How a small binder meets the TrmO surface: a residue-by-residue walk-through

The target is TrmO, a bacterial tRNA methyltransferase that modifies the modified adenosine at position 37 of certain tRNAs.

Target sequence: MSNDNKDFVFYPIGYIRSSYREQTGTPIQANLGEPETAEVRVLEQYRDGLSDLEGFSHVWLITWLDRGKPFELLTIPYRDTIKRGLFATRAPSRPNPIGISCTRLIRVEKTTGVLHLAGIDLLDFTPVLDIKPYIPAVDAFPEASSGWFMSGTNRTRADERFQPDE

The site combines strands and loops. Y15, F125, P127, W64 and L43 offer greasy or aromatic surface, while R17 and R41 bring positive charge and D66 and D124 negative charge. The binder is an 80-residue minibinder, a small helical protein.

Starting binder sequence: MTRKERLIELLLKVVVGFAPIADEEAVKQLMKDYSFKELVESLKKRKEHAEENGNEKALELMSGEEYQEFFAIDVSEVDD

Predicted starting complex, target first:
Amino acid sequence: MSNDNKDFVFYPIGYIRSSYREQTGTPIQANLGEPETAEVRVLEQYRDGLSDLEGFSHVWLITWLDRGKPFELLTIPYRDTIKRGLFATRAPSRPNPIGISCTRLIRVEKTTGVLHLAGIDLLDFTPVLDIKPYIPAVDAFPEASSGWFMSGTNRTRADERFQPDE
Amino acid sequence: MTRKERLIELLLKVVVGFAPIADEEAVKQLMKDYSFKELVESLKKRKEHAEENGNEKALELMSGEEYQEFFAIDVSEVDD
């Protein structure tokens, strides 16, 4: 045995359960007027780590994304028509398809390991690698600049030219 | 191994095939958390997503013979 290669090994701590449904039929009934919600189902061996998470209004999710097409270091992001450096985008096709999402934490069921979240745009069964609390005093920079993204003033209409780069 | 358990393992290969695979305890929990119908729906959704985004590696994996049984299921006929 002579293998000196050290890979990074990641262990999912849980999985996304998304309520995104496209079936016709009874619409999702949001008793609170909320849109579709999502959950993180935390594996039993990690559930003690959920202690004290209740009370944070938002959490960071670190996920492993479906890459789609092979990544390109220059890509055309949503809301732009020119190529941008990949690391100045949040495109999912990247060398390591790690996703980062900040989302509202609705409720924690520690015994069953369920985090109820506001709806997020992640596929059902997406692995969750880590959960961290969002801490506004440390994480928020309301006066920060946003580079090329600032030139894309609020685009409430979908840009019809948006397409993933091939 | 049950049909549901096989489906979980196949789905995990698609989802985690570019990262470490969950251990046996994760599979046991997923058996409790998901119905068979939900797992079939998730696998089909993954294929649609791969087609839409050009994920050729995932599509090649899912073209394997072991997946075809599950793609053939009409979820409207599955009782869970």

In the starting design, helix 1 lays L11, L12 and V15 on the target's F125. Helix 2 places L30 on Y15 and F125, and D33 pairs with R41. Helix 3 carries E38 to R17 and S42 to D124. All structures here are computed models, and whether a swap helps, hurts or leaves binding unchanged is likewise a computed judgment, not a measurement.

Each design below changes two residues of the parent sequence, the best design so far. Its swaps are kept only if it ranks higher.

1. The first design makes the swaps L11I, in helix 1, and Y34E, in the loop after helix 2. In the parent sequence, L11 packs on F125; Y34 also packs there, and its side chain hydrogen-bonds to D124 and to the backbone of I16. The design ranks lower. The model gives no reliable placement for either new residue. Losing the aromatic ring of Y34 probably matters, though L11I may contribute.

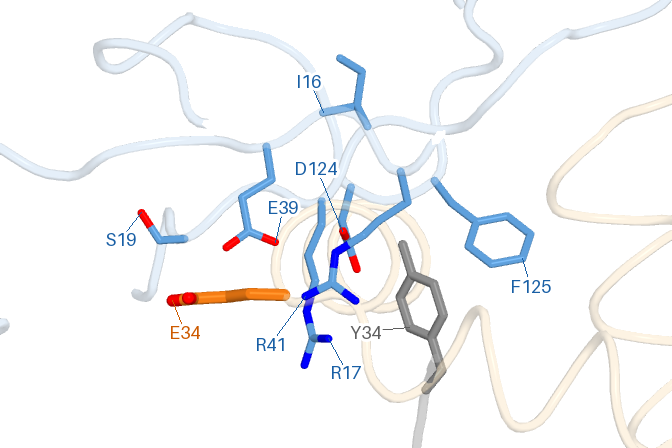
Y34E, with the variant laid onto the earlier design's pose, near I16, R17, R41, D124 and F125; the old side chain is gray, the new one orange and the target's residues blue. Dashes in these pictures mark polar contacts in a single prediction; the text follows the consensus of the predictions, so the two can differ.

2. Next come A19Y, in the loop after helix 1, and Q29D, in helix 2. A19 makes a small contact with W64, while Q29 packs on L43 and hydrogen-bonds to R47 and to the backbone of V42 and E44. This design ranks far higher, so both swaps carry forward into a new parent sequence. The binder shifts: Y19 now packs on W64, L65, D66, T126 and P127 and hydrogen-bonds to T126, while D29 has no lasting contact. I21 reaches P127, and the backbone of D23 bonds to Y15. The larger, aromatic Y19 likely helps by covering more surface, but the pair is not separated.

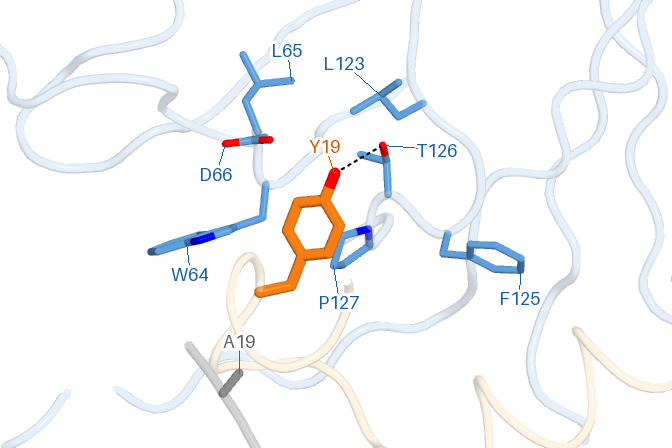
A19Y, with the old binder laid onto the new pose, near W64, L65, D66, T126 and P127.

3. Back in helix 1, L11F is paired with L30K in helix 2. L11 rests on F125, and L30, after the shift, packs on R41 and F125. The result ranks far lower, with neither new side chain placed reliably. A likely problem is the positive charge of K30 beside R41, although L11F could share the blame.

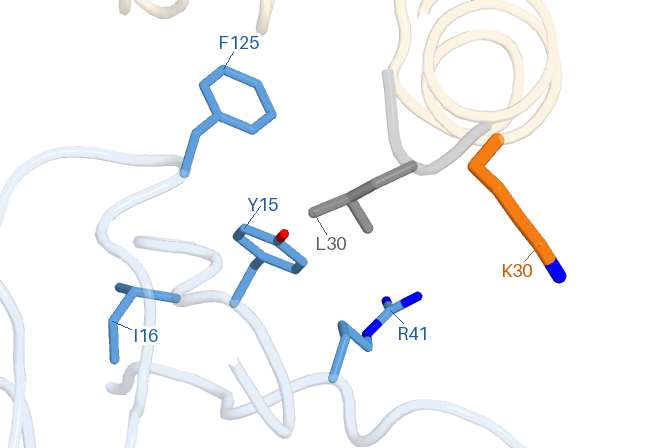
L30K, with the variant laid onto the earlier design's pose, near Y15, I16, R41 and F125.

4. Here the swaps are L30W and Y34R. L30 packs on R41 and F125; Y34 packs on R17, D124 and F125 and hydrogen-bonds to D124. Once again the design ranks far lower than the parent sequence, and the model is unsure where either residue goes. R34 gives up an aromatic ring and adds positive charge near R17, a plausible cost, but the effect of W30 cannot be separated from it.

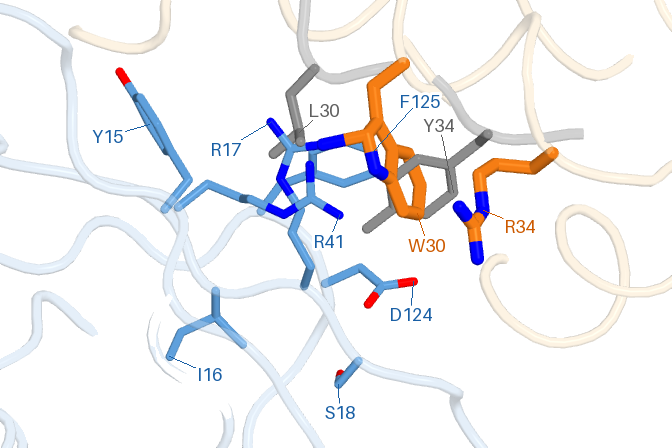
L30W and Y34R, near Y15, R17, R41, D124 and F125.

5. Two helix 3 swaps follow, K45R and H49R. K45 only grazes L123, while H49 packs on D66 and L123. The design ranks level with the parent sequence, so the swaps are dropped. R45 packs on Y20 and L123 and forms a salt bridge with D124; R49 pairs with D121 and keeps L123 but gives up D66. Perhaps the gained charge pairs merely offset what is lost.

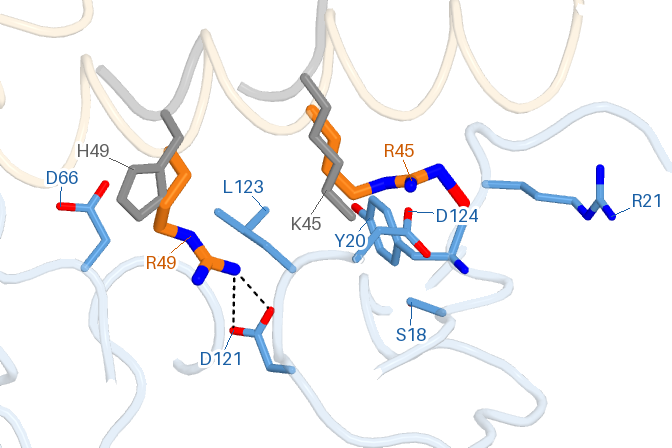
K45R and H49R, near Y20, D66, D121, L123 and D124.

6. In helix 2, V27A joins L30H. V27 packs on Y15 and F125, and L30 on R41 and F125. This version ranks far lower, and the model settles on no dependable position for A27 or H30. Both swaps reduce greasy side-chain surface near F125, which may explain the drop without showing which matters more.

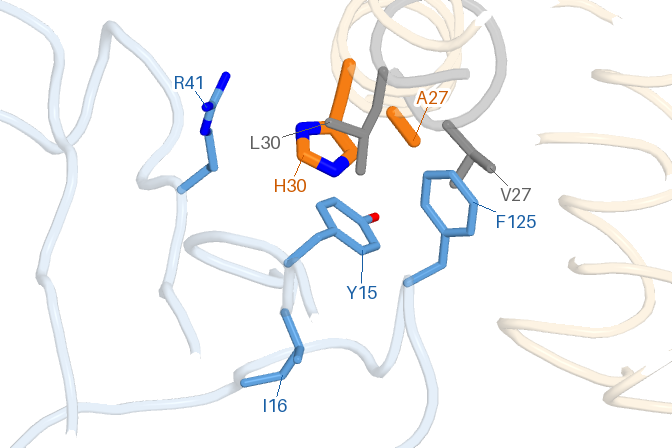
L30H and V27A, near Y15, I16, R41 and F125.

7. Helix 3 now receives H49K and N53Y. H49 packs on D66 and L123, while N53, near the helix end, lightly meets G68 and K69. The design ranks far lower, with both new residues poorly placed. Since R49 was tolerated in another pairing, positive charge at 49 seems an unlikely sole cause; the bulk of Y53 is a suspect, not a proven culprit.

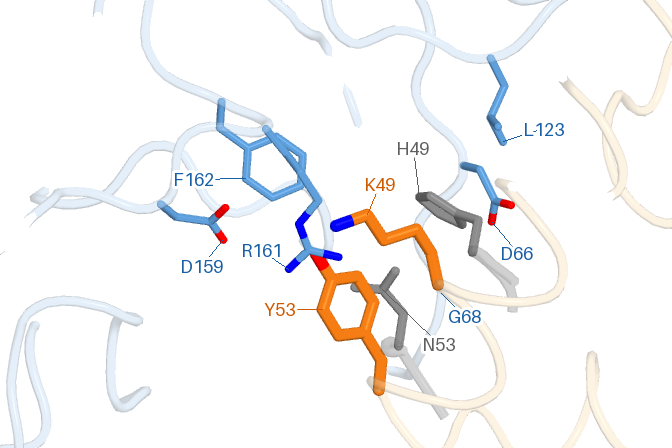
N53Y and H49K, with the variant laid onto the earlier design's pose, near D66, G68 and L123.

8. A26Y and L30V both fall in helix 2. A26 makes slight contact with Y15 and L43, and L30 packs on R41 and F125. The change ranks far lower, even though Y26 packs more fully on Y15 and L43. V30 is shorter, keeps only a faint touch on F125 and loses R41. That lost contact may outweigh the gain at 26.

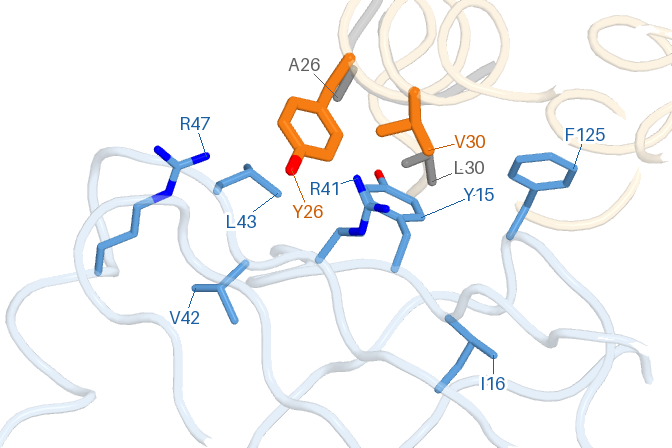
A26Y and L30V, near Y15, R41, L43 and F125.

9. F18Y, at the end of helix 1, is combined with S42H in helix 3. F18 brushes D66, and S42 hydrogen-bonds to D124. The design ranks lower, yet Y18 packs on D66 and H42 keeps the D124 hydrogen bond while adding packing. Y19 also gains F125, as L11 loses it. The listed contacts do not explain the poorer rank.

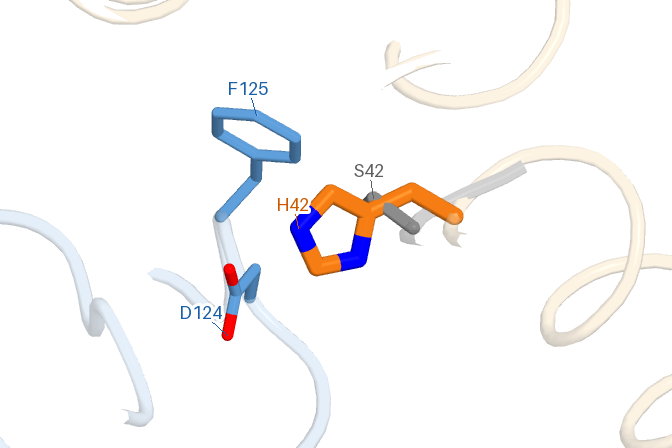
S42H, near D124 and F125.

10. Y19Q returns to the loop after helix 1, alongside D33E in helix 2. Y19 packs on W64, L65, D66, T126 and P127 and hydrogen-bonds to T126; D33 lies near R17 and R41 with little contact. Far lower is where this one ranks, with no trustworthy placement for Q19 or E33. Q19 lacks the aromatic ring, a likely loss, while D33E keeps the charge but adds length.

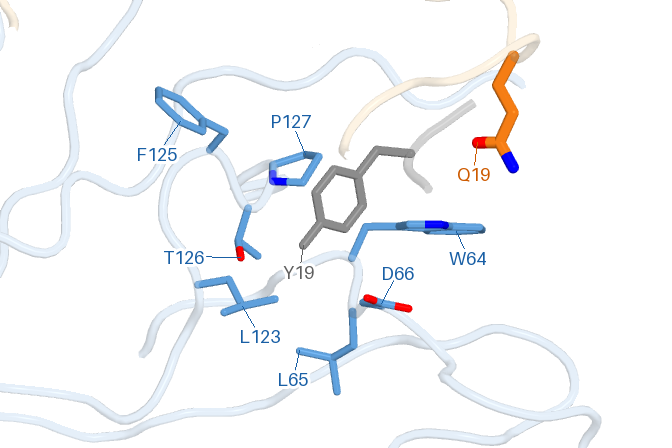
Y19Q, with the variant laid onto the earlier design's pose, near W64, L65, D66, T126 and P127.

11. I21A, in the loop between helices 1 and 2, accompanies E52I in helix 3. I21 packs on P12, W64 and P127; E52 has no lasting target contact. The design ranks far lower. A21 keeps none of the old packing, and I52 gains no stable contact. The smaller side chain at 21 is the likelier weakness, though the swaps were made together.

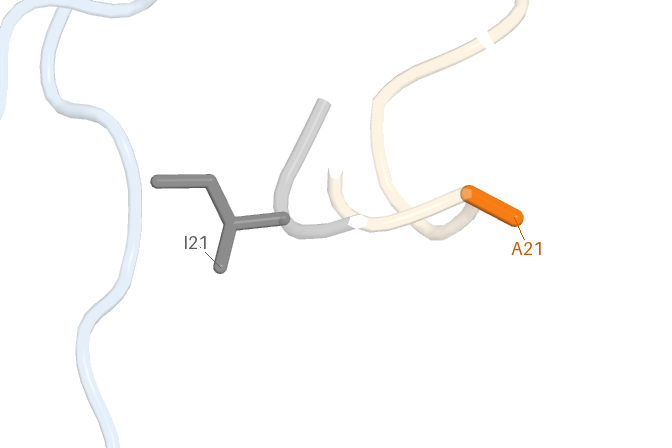
I21A, with the old binder laid onto the new pose; no target residue is close enough to be drawn.

12. L30K appears again, this time with S42N in helix 3. L30 packs on R41 and F125, and S42 hydrogen-bonds to D124. Compared with the parent sequence, the design ranks far lower, and neither replacement is confidently positioned. Positive charge near R41 again offers a reasonable explanation, but S42N may also contribute.

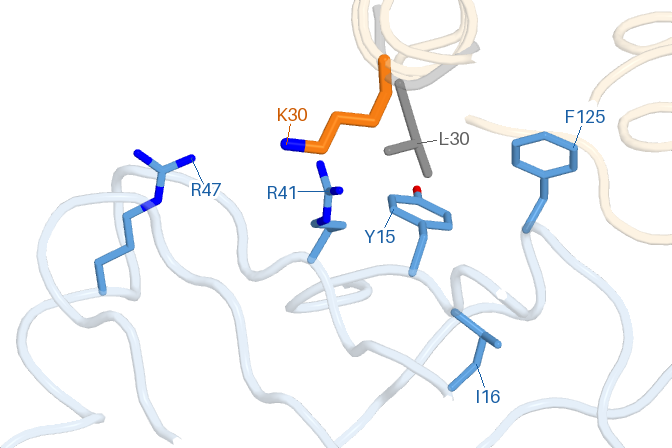
L30K, with the variant laid onto the earlier design's pose, near Y15, R41, R47 and F125.

13. Y34E is likewise revisited, now with E52Q. Y34 packs on R17, D124 and F125 and hydrogen-bonds to D124, whereas E52 has no steady contact. The design ranks far lower, with both new residues left uncertain. Replacing an aromatic ring with a negative charge near D124 plausibly hurts; E52Q is not tested alone.

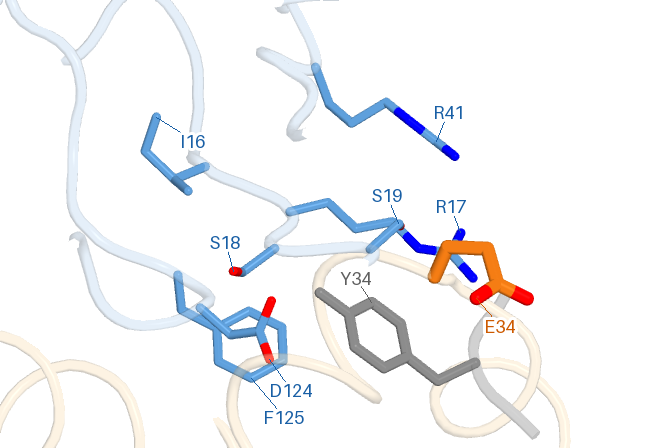
Y34E, with the variant laid onto the earlier design's pose, near R17, R41, D124 and F125.

14. A26I in helix 2 meets N55Y in the loop after helix 3. A26 lightly touches Y15 and L43, while N55 packs on G68. This pairing ranks far lower, and the model cannot place either side chain with assurance. Both replacements are bulkier, so crowding is possible, but no contact confirms it.

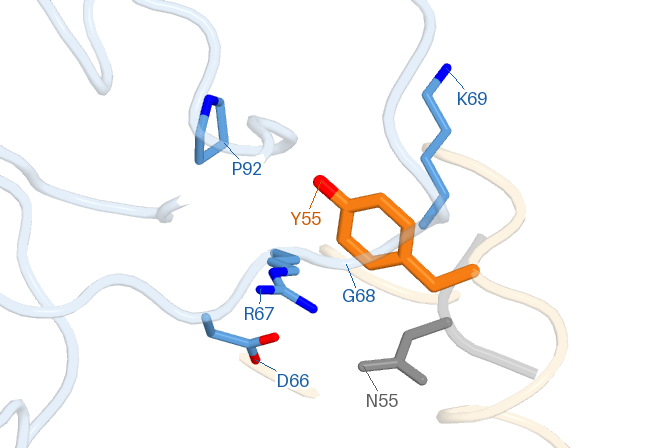
N55Y, with the variant laid onto the earlier design's pose, near D66, G68, K69 and P92.

15. I21M and D23F alter the loop leading into helix 2. I21 packs on P12, W64 and P127; the backbone of D23 hydrogen-bonds to Y15. The design ranks far lower and adopts a different pose. F23 packs on Y15 and L43, but M21 has no steady contact. Losing the I21 packing may cost more than F23 brings.

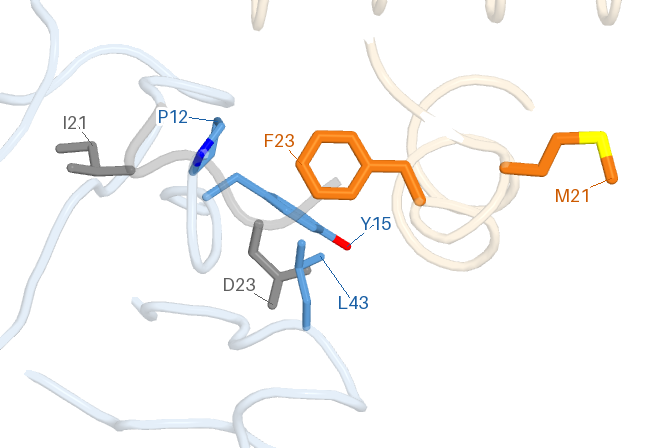
I21M and D23F, with the old binder laid onto the new pose, near P12, Y15 and L43.

16. L30F in helix 2 is joined by R46Y in helix 3. L30 packs on R41 and F125, while R46 packs on L123 and its side chain hydrogen-bonds to the backbone of D124. This design ranks far higher, and both swaps carry forward. F30 packs on Y15, R41 and L43, while Y46 preserves both R46 contacts. F18 also gains L123. The broad, greasy ring of F30 probably suits this patch, but R46Y may share the credit.

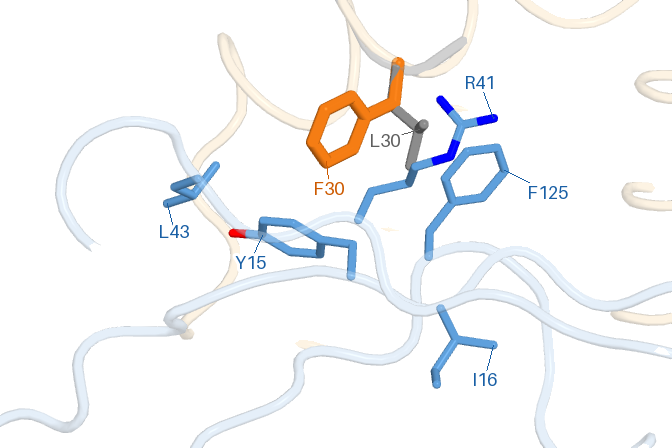
L30F, near Y15, R41, L43 and F125.

This last design is the best overall and ranks far higher than the starting design. It carries A19Y, Q29D, L30F and R46Y.

Final binder sequence: MTRKERLIELLLKVVVGFYPIADEEAVKDFMKDYSFKELVESLKKYKEHAEENGNEKALELMSGEEYQEFFAIDVSEVDD

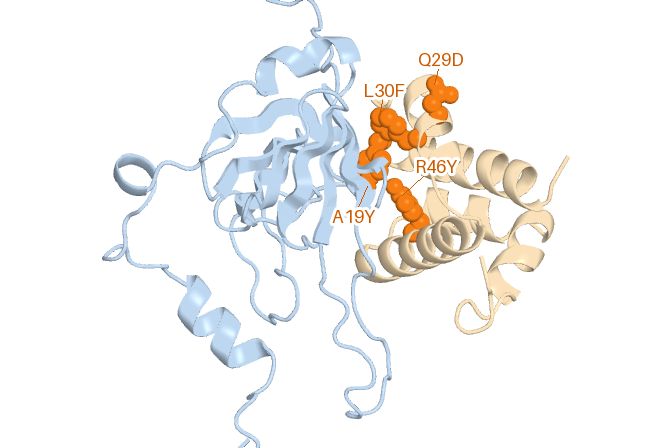
The whole final complex, with the target pale blue, the binder pale orange and the side chains that differ from the start shown as orange spheres.

What does this target want from a binder? The predictions favor a broad aromatic at 19, where Y covers W64, L65, D66, T126 and P127, and a greasy side chain at 21, where I fills the space by P12, W64 and P127. At 30, F reaches Y15, R41 and L43; K, H, V and W all rank far lower there, each alongside another swap, so being aromatic is not enough. V27 and M31 add greasy contact with F125.

Around this core, polar groups match the target's charges. D33 pairs with R41 and E38 with R17, while S42 hydrogen-bonds to D124. Y34 combines packing on F125 with a hydrogen bond to D124, and neither E nor R replaces it successfully in the pairings tried. Y46 serves L123 and the backbone of D124. Position 49 appears to accept H or R, at least when R comes with K45R.

The predictions advise against putting positive charge at 30 beside R41, shrinking I21 or giving up the ring at 34. Extra bulk at 26, 53 or 55 also deserves caution, though those swaps were never tested alone. More contacts do not guarantee a higher rank, as F18Y with S42H shows.